# Tuning a minibinder against a NusG-like domain, one mutation at a time

The starting design was an 80-residue helical minibinder set against a NusG-like N-terminal domain-containing protein from Bacillota.

Target sequence: MAEKPKWYVVHTYSGYENKVKANLEKTVENRGLQEYIYDVQVPMEEVIENKNGKDKKTLRKKFPGYVLIKMLMNDDSWYIVRNTRGVTGFVGPGSKPVPPSEEEGETLGIV

Starting design: SENYEGYSDEEKRKVIMAFFFDVFPGMSAEKALMWVYELRKYLSFDEQIEVLKEIKKVPLENRKAEFEKRLEEIKKEKNQ

Computed backbone of the complex, before any changes:
Amino acid sequence: MAEKPKWYVVHTYSGYENKVKANLEKTVENRGLQEYIYDVQVPMEEVIENKNGKDKKTLRKKFPGYVLIKMLMNDDSWYIVRNTRGVTGFVGPGSKPVPPSEEEGETLGIV
Amino acid sequence: SENYEGYSDEEKRKVIMAFFFDVFPGMSAEKALMWVYELRKYLSFDEQIEVLKEIKKVPLENRKAEFEKRLEEIKKEKNQ
């Protein structure tokens, strides 16, 4: 049975996004969880600020207060992510992860 | 519906996300986040709320197509 990982979103305390990423990555490495937790991202964007008459490129978070995790969802991976310091919960209706099904996503055009 | 004065930017983002899940009950969090990002590039918070309220009036099966149409129109208007 082939399971495909999906992208999930968690809430974090404001300013904890990079700490959550680092802690999850360390946990994955230390406990050998690469087959469940594939990627942890804090998406960034470039913005141009004019400072002292000069344009300066800076990076800022696209989604402050959110971290994206590519993972296989099960009780173990859920527990690890949910209990990471700074994570307040998974994003979705009713505070449970709600990924679209591939079939439902194709039918509604949401995936 | 009426009074989001005093909300921080973080609180406003959570409000918009809640609207997305209300309007699109089967939407993944990742997709909602991407569409919030697209709206934020072109619209103020109040304008985002108004768009989502208008889309909610549309039958569920047509909401995605109507939202994509509206987003395309917004992009054209704001990009010249």
């Amino acid at each position: 049975m082939a399971e495909k990982p999906k992208w999930y979103v968690v809430h974090t305390y404001s300013g904890y996004e990079n700490k959550v990423k680092a802690n999850l990555e360390k946990t994955v490495e230390n406990r050998g969880l690469q087959e469940y937790i594939y990627d942890v991202q804090v998406p960034m964007e470039e913005v141009i600020e004019n400072k002292n008459g000069k344009d300066k490129k800076t990076l800022r978070k696209k989604f402050p207060g959110y971290v994206l995790i590519k993972m296989l969802m099960n009780d173990d991976s859920w527990y690890i992510v949910r209990n990471t310091r700074g994570v307040t919960g998974f994003v979705g209706p009713g505070s449970k992860p709600v990924p679209p099904s591939e079939e439902e996503g194709e039918t509604l055009g949401i995936v | 519906s009426e009074n989001y004065e005093g909300y921080s930017d973080e609180e406003k983002r959570k409000v918009i996300m809640a609207f997305f899940f209300d309007v699109f009950p089967g939407m993944s969090a990742e997709k909602a986040l991407m569409w919030v990002y697209e709206l934020r590039k072109y619209l103020s918070f109040d304008e985002q709320i108004e768009v989502l309220k208008e889309i909610k009036k549309v039958p569920l099966e047509n909401r995605k197509a109507e939202f994509e149409k509206r987003l395309e129109e917004i992009k054209k208007e704001k990009n010249q």

Every structure and binding effect here was computed, and none was measured in an experiment.

Two binder helices made most of the contact. On helix 1, Lys14 lay against the target's His11, Met17 against its Tyr66, and Phe21 along its Val91 to Pro93 loop. On helix 2, Ala29, Glu30, Leu33 and Tyr37 covered a largely hydrophobic surface formed by the target's Trp7, Val9, Phe63, Tyr66 and Val91. The binder's Met27 and Lys64 met the target's Ile110.

Each design added one mutation to the running best, initially this starting design.

## E30F

All told, the E30F variant was predicted to bind the target more strongly. Glu30 on helix 2 had rested against the target's Trp7, whereas phenylalanine met its Pro100, Glu104, Thr107 and Leu108. A nonpolar ring probably suited this partly greasy, partly acidic patch better than a carboxylate. The binder also shifted, and its Ser28 gained a hydrogen bond to the target's Glu104. E30F was carried forward.

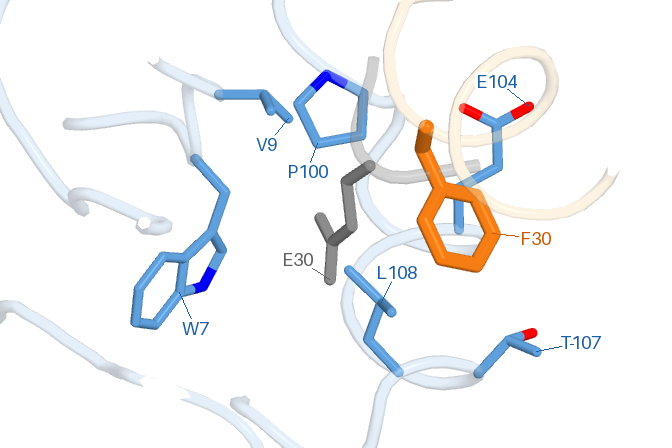
E30F, with the old side chain in gray, the new one in orange, and target residues including Trp7, Pro100, Glu104 and Leu108 in blue. The close-ups each come from a single predicted structure, whose polar contacts are dashed; only those that persist from model to model count as bonds in the text.

## E10T

The binder bearing E10T underperformed the running best in the predictions. Glu10 on helix 1 had touched the target's Tyr13 and Thr88, forming a hydrogen bond with the latter. Threonine kept only Tyr13, suggesting that the short, neutral side chain could not replace the acid's polar contact. Glu10 stayed.

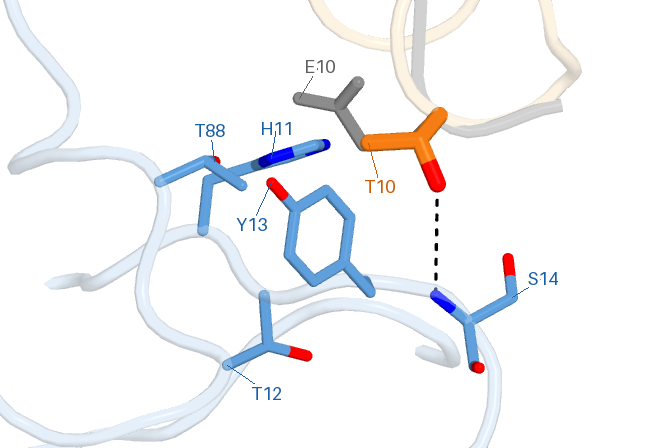
E10T beside the target's Tyr13, Ser14 and Thr88.

## M17V

M17V weakened predicted affinity for the target. In the running best, Met17 stretched from helix 1 across the target's His11, Tyr66 and Val91, while valine only grazed Tyr66. Bridging those residues apparently took more reach than a short, branched side chain could offer, and methionine was retained.

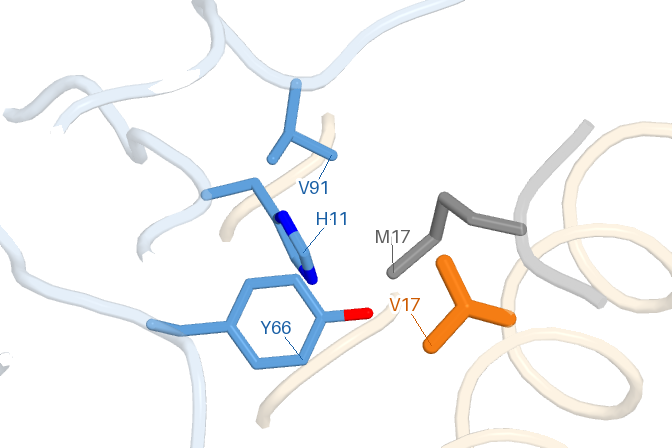
M17V with the target's His11, Tyr66 and Val91.

## R13A

Next came R13A, which diminished modelled binding. Arg13 on helix 1 had hydrogen-bonded to the backbone of the target's Thr12 and leaned on its Gly65. Alanine, with no side-chain donor, merely brushed the target's Tyr66. Other losses included the binder's Met17 contact with the target's Val91, and a new contact between binder Met34 and target Leu108 evidently did not compensate.

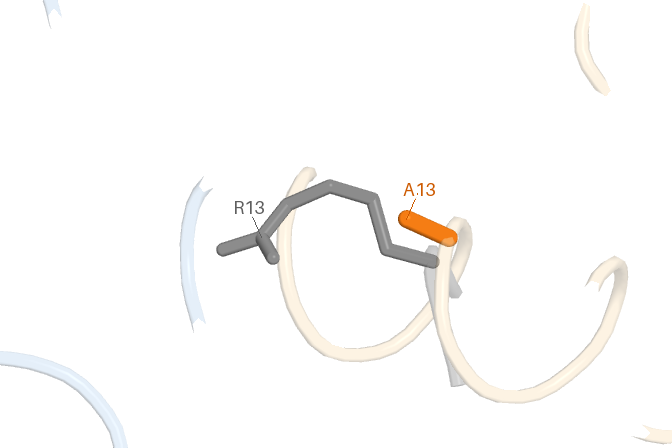
R13A, with the old binder laid onto the new pose and no target residue close enough to draw.

## A29L

By the model's reckoning, the A29L variant was a weaker binder than the running best. Ala29 on helix 2 had nestled among the target's Val9, Val91 and Val98. Leucine kept the first two but lost Val98 despite its greater size. The site may have been too shallow to reward extra hydrophobic bulk, and alanine stayed.

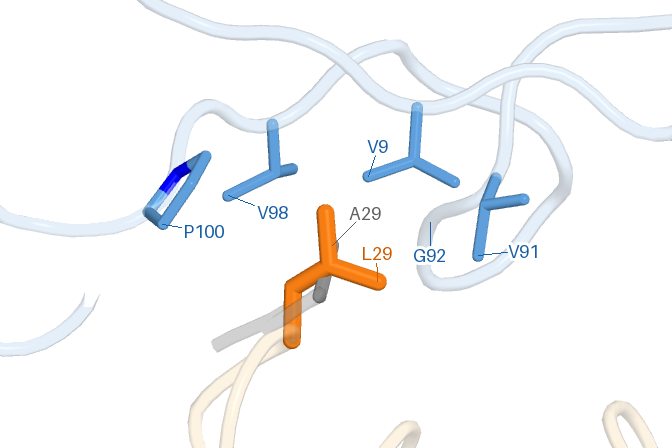
A29L among the target's Val9, Val91 and Val98.

## R13E

Overall, the R13E variant bound more weakly in the model. Glutamate gave up arginine's hold on the target's Thr12 and Gly65, leaving a faint contact with Tyr66. A carboxylate cannot donate a hydrogen bond to a backbone carbonyl as arginine can, which plausibly explained the loss.

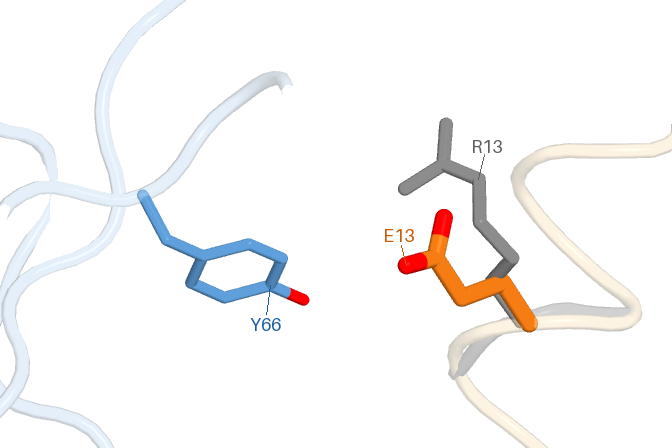
R13E near the target's Tyr66, with the old binder laid onto the new pose.

## F21Q

The binder bearing F21Q was predicted to perform like the running best. Phe21 had covered the target's Val91, Gly92 and Pro93, whereas glutamine only skimmed the first two. Meanwhile, the binder's Glu10 gained a hydrogen bond to the target's Ser14 backbone, and binder Arg13 reached target Pro64. Either the ring contributed little or these gains offset its loss. The mutation was not kept.

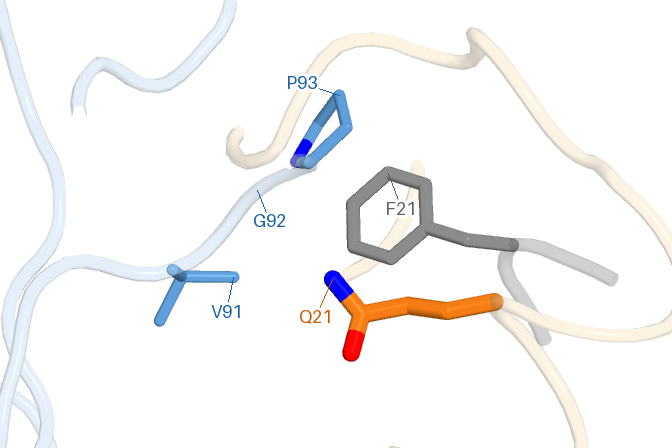
F21Q against the target's Val91, Gly92 and Pro93.

## F30H

As for F30H, it lowered computed affinity. Phe30 had sat against the target's Pro100, Glu104, Thr107 and Leu108, but the histidine design could not be placed reliably, so its contacts were unknown. A more polar ring may have suited the patch poorly, though that reading remained tentative.

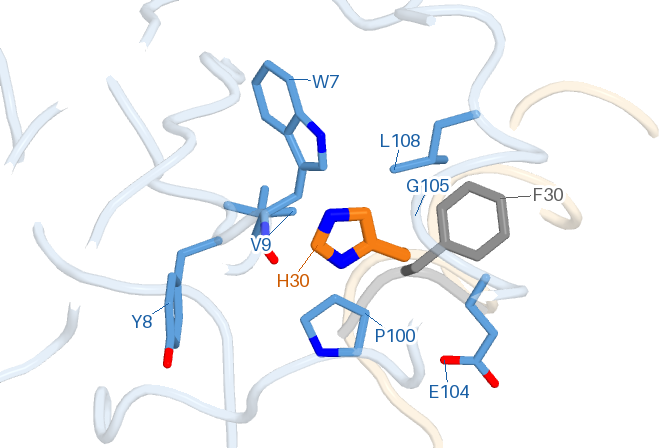
F30H with target residues including Trp7, Pro100, Glu104 and Leu108.

## E10D

This design examined E10D, which enhanced predicted binding. Glutamate's contacts with the target's Tyr13 and Thr88 gave way to a hydrogen bond from aspartate to the backbone of the target's Ser14. Aspartate carries the same charge on a side chain one carbon shorter, which probably positioned it better for this loop. E10D joined E30F in the running best.

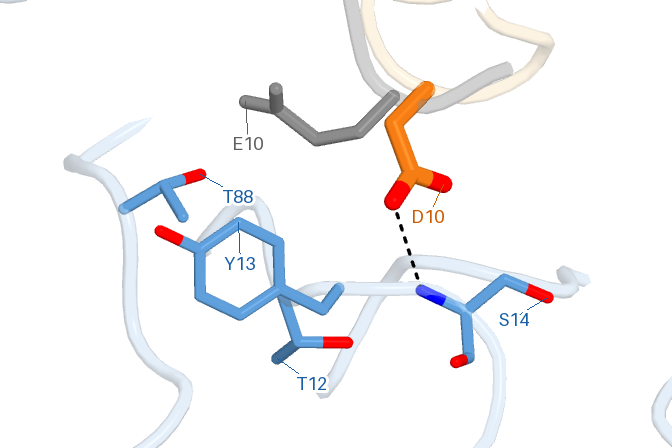
E10D beside the target's Thr12, Tyr13, Ser14 and Thr88.

## Y37T

The model rated the Y37T variant a stronger binder than the running best. Tyr37 on helix 2 had touched the target's Glu45, Lys62 and Phe63 and hydrogen-bonded to Glu45. Threonine kept only Phe63, so the local contacts did not explain the gain.

The smaller residue may have let the rest of the interface settle. The binder's Asp10 added a hydrogen bond to the target's Ser14, its Arg13 added one to the target's Gly65 backbone, and its Phe30 reached the target's Trp7, although a bond from binder Lys14 to target Thr88 was lost. Y37T was carried forward.

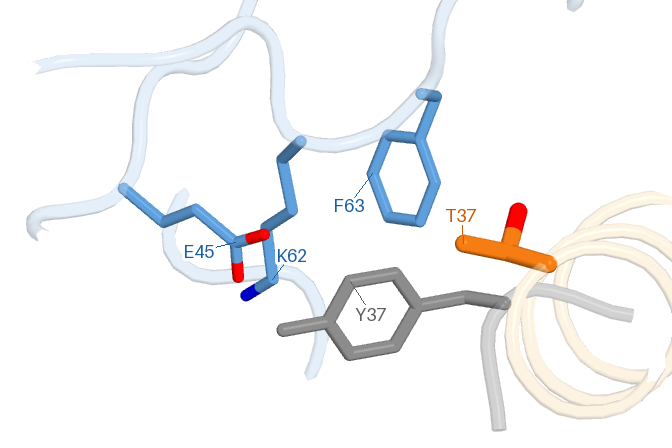
Y37T with the target's Glu45, Lys62 and Phe63.

## F30E

All told, the F30E variant was expected to bind far more weakly. By now the binder's Phe30 was surrounded by the target's Trp7, Val9, Leu68, Pro100, Glu104, Gly105 and Leu108. The restored glutamate rested only on Leu108 and brought its negative charge close to Glu104. Lost hydrophobic contact and repulsion probably both mattered, and the binder's Asp10 and Arg13 also lost their newest hydrogen bonds.

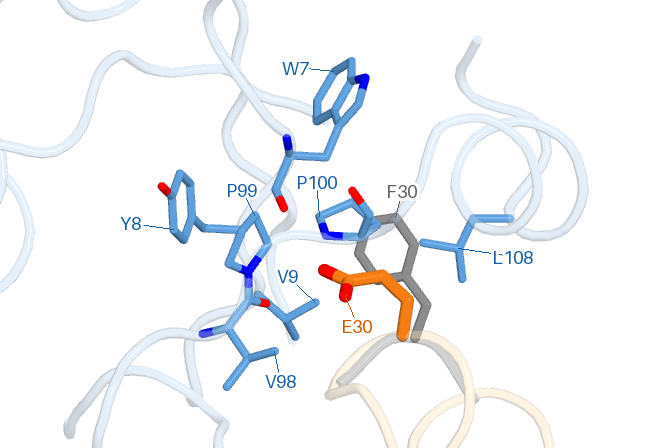
F30E among target residues including Trp7, Val9, Pro100 and Leu108.

## R13T

The binder bearing R13T fell far short of the running best in predicted binding. Arg13 had bonded to the backbones of the target's Thr12 and Gly65 while lying against Gly65 and Tyr66. Threonine retained only the Tyr66 contact. Its hydroxyl can donate a hydrogen bond, but it presumably sat too close to the helix to reach either target loop.

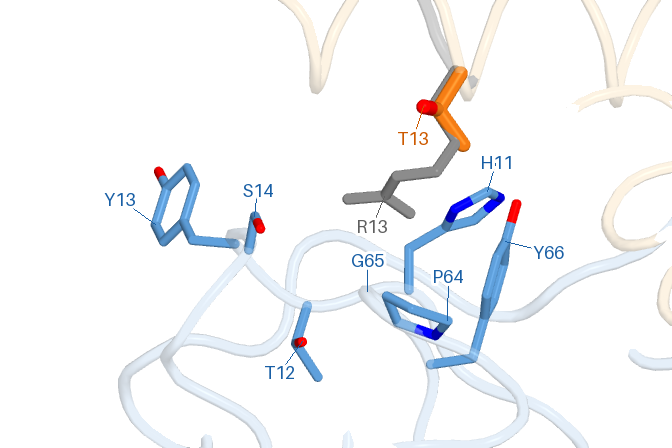
R13T with target residues including Thr12, Gly65 and Tyr66.

## R13Y

R13Y sharply weakened modelled affinity. The new tyrosine lay against the target's Pro64 and Tyr66 but made neither of arginine's backbone bonds. The binder's Asp10 and Lys14 also lost their bonds to the backbones of the target's Ser14 and Thr88, respectively. Aromatic bulk seemed a poor substitute for arginine's multiple donors.

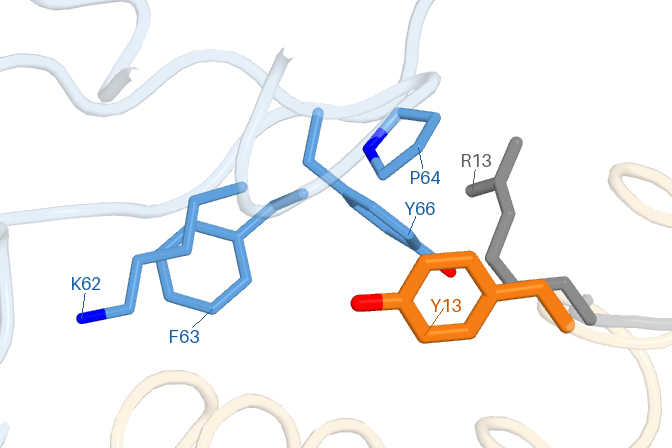
R13Y near the target's Lys62, Phe63, Pro64 and Tyr66, with the old binder laid onto the new pose.

## F30I

Here the mutation was F30I, and computed binding was essentially unaffected. Of phenylalanine's target neighbors, isoleucine kept only Trp7, and the bond between binder Ser28 and target Glu104 disappeared. The contacts did not account for the tie, but comparison with glutamate and histidine suggested that being nonpolar mattered more than having a ring. Phe30 stayed.

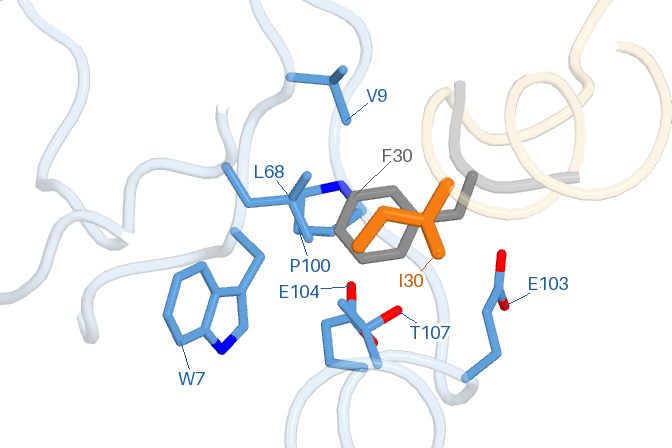
F30I with target residues including Trp7, Val9, Leu68 and Pro100.

## S28E

By the model's reckoning, the S28E variant was about as good a binder as the running best. Ser28, in the loop before helix 2, had hydrogen-bonded to the target's Glu104. Glutamate instead touched and bonded to the target's Ser101, apparently an even trade between polar partners. Serine was retained.

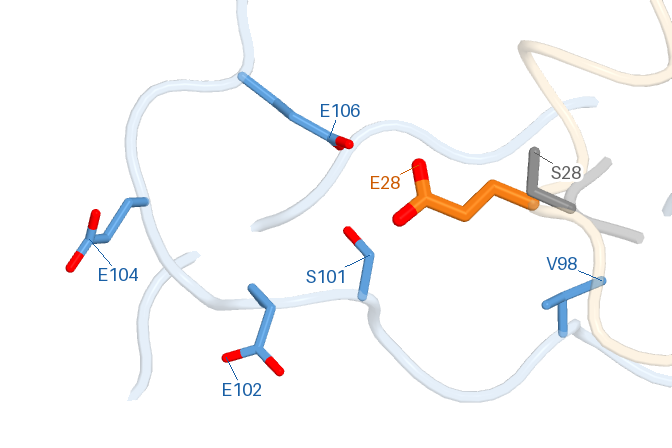
S28E near target residues including Ser101 and Glu104.

## V36P

On balance, the V36P variant was predicted to bind far more weakly. The binder's Val36 had only brushed the target's Tyr66, and proline made no lasting target contact. However, proline lacks the backbone amide hydrogen that a helix relies on, so it may have distorted helix 2. Consistent with a wider disturbance, the binder's Arg13 lost its grip on the target's Gly65 and Tyr66.

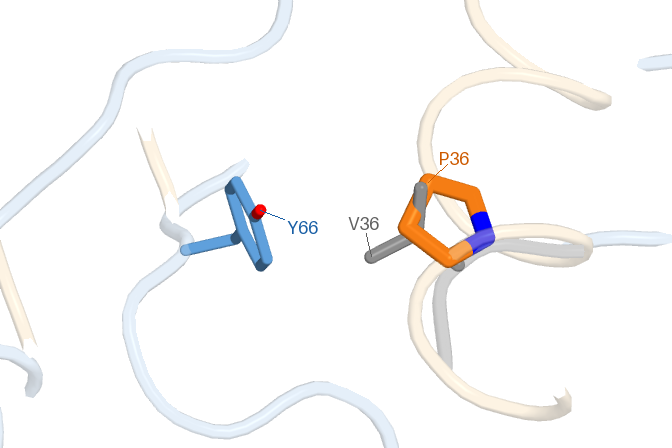
V36P beside the target's Tyr66.

## S28T

The binder bearing S28T performed like the running best in the model. Threonine preserved serine's hydrogen bond to the target's Glu104 and also pressed against that residue. The shared hydroxyl seemed to do the same job, with little benefit from the added methyl group. Ser28 stayed.

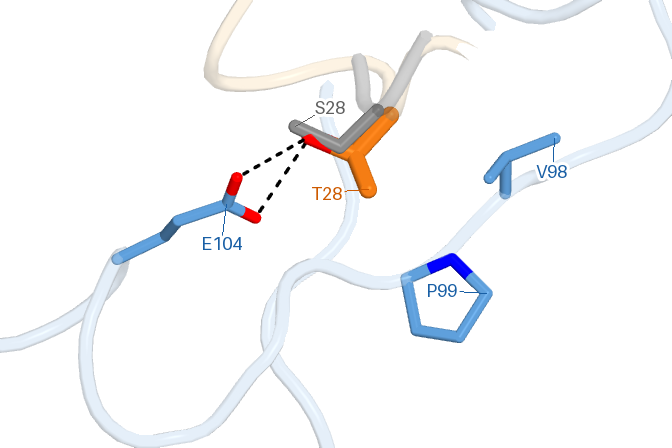
S28T with the target's Val98, Pro99 and Glu104.

## R13V

As for R13V, it greatly reduced predicted affinity. Valine lost arginine's bonds to the target's Thr12 and Gly65 and scarcely reached Tyr66, while the binder's Met17 came away from the target's His11. A short, nonpolar side chain presumably had no way to tie the two target loops together.

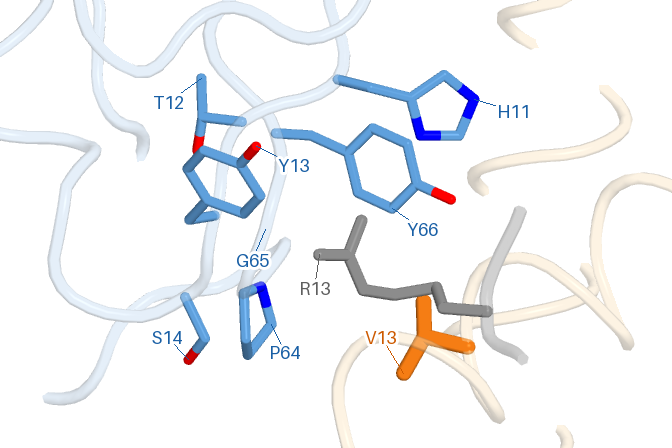
R13V with target residues including His11, Thr12, Gly65 and Tyr66.

## E10D, E30F and Y37T together

The best design overall combined E10D, E30F and Y37T. Its predicted binding was far better than the starting design's, and its interface was modelled with confidence.

Final design: SENYEGYSDDEKRKVIMAFFFDVFPGMSAFKALMWVTELRKYLSFDEQIEVLKEIKKVPLENRKAEFEKRLEEIKKEKNQ

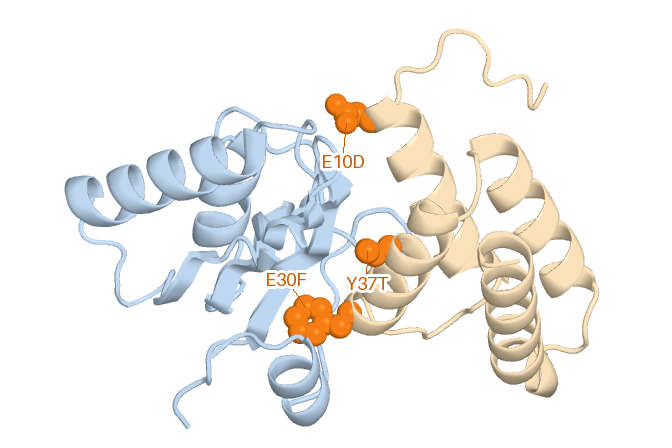
The final complex, with the target in pale blue, the binder in pale orange, and the side chains changed by E10D, E30F and Y37T as orange spheres.

## What this target wants from a binder

On binder helix 1, the predictions favored side chains that could hydrogen-bond to the target's loop backbones. Arginine at position 13, bridging the target's Thr12 and Gly65, beat every replacement tried. At position 10, aspartate facing the target's Ser14 beat glutamate, which beat threonine. At position 17, methionine's long reach was preferred to valine.

On helix 2, they favored a hydrophobic residue at position 30, either phenylalanine or isoleucine, near the target's Trp7. Smaller residues did better at two other sites: alanine over leucine at 29, and threonine over tyrosine at 37. The binder's Leu33 and Met34 added hydrophobic contact around the target's Phe63, and its Arg40 bonded to the target's Pro64 backbone, though none of these was varied. Binder positions 21 and 28 tolerated the polar replacements tried.

Above all, the predictions argued against giving up the binder's Arg13, placing an acid at its position 30 beside the target's Glu104, or putting proline into helix 2 at position 36.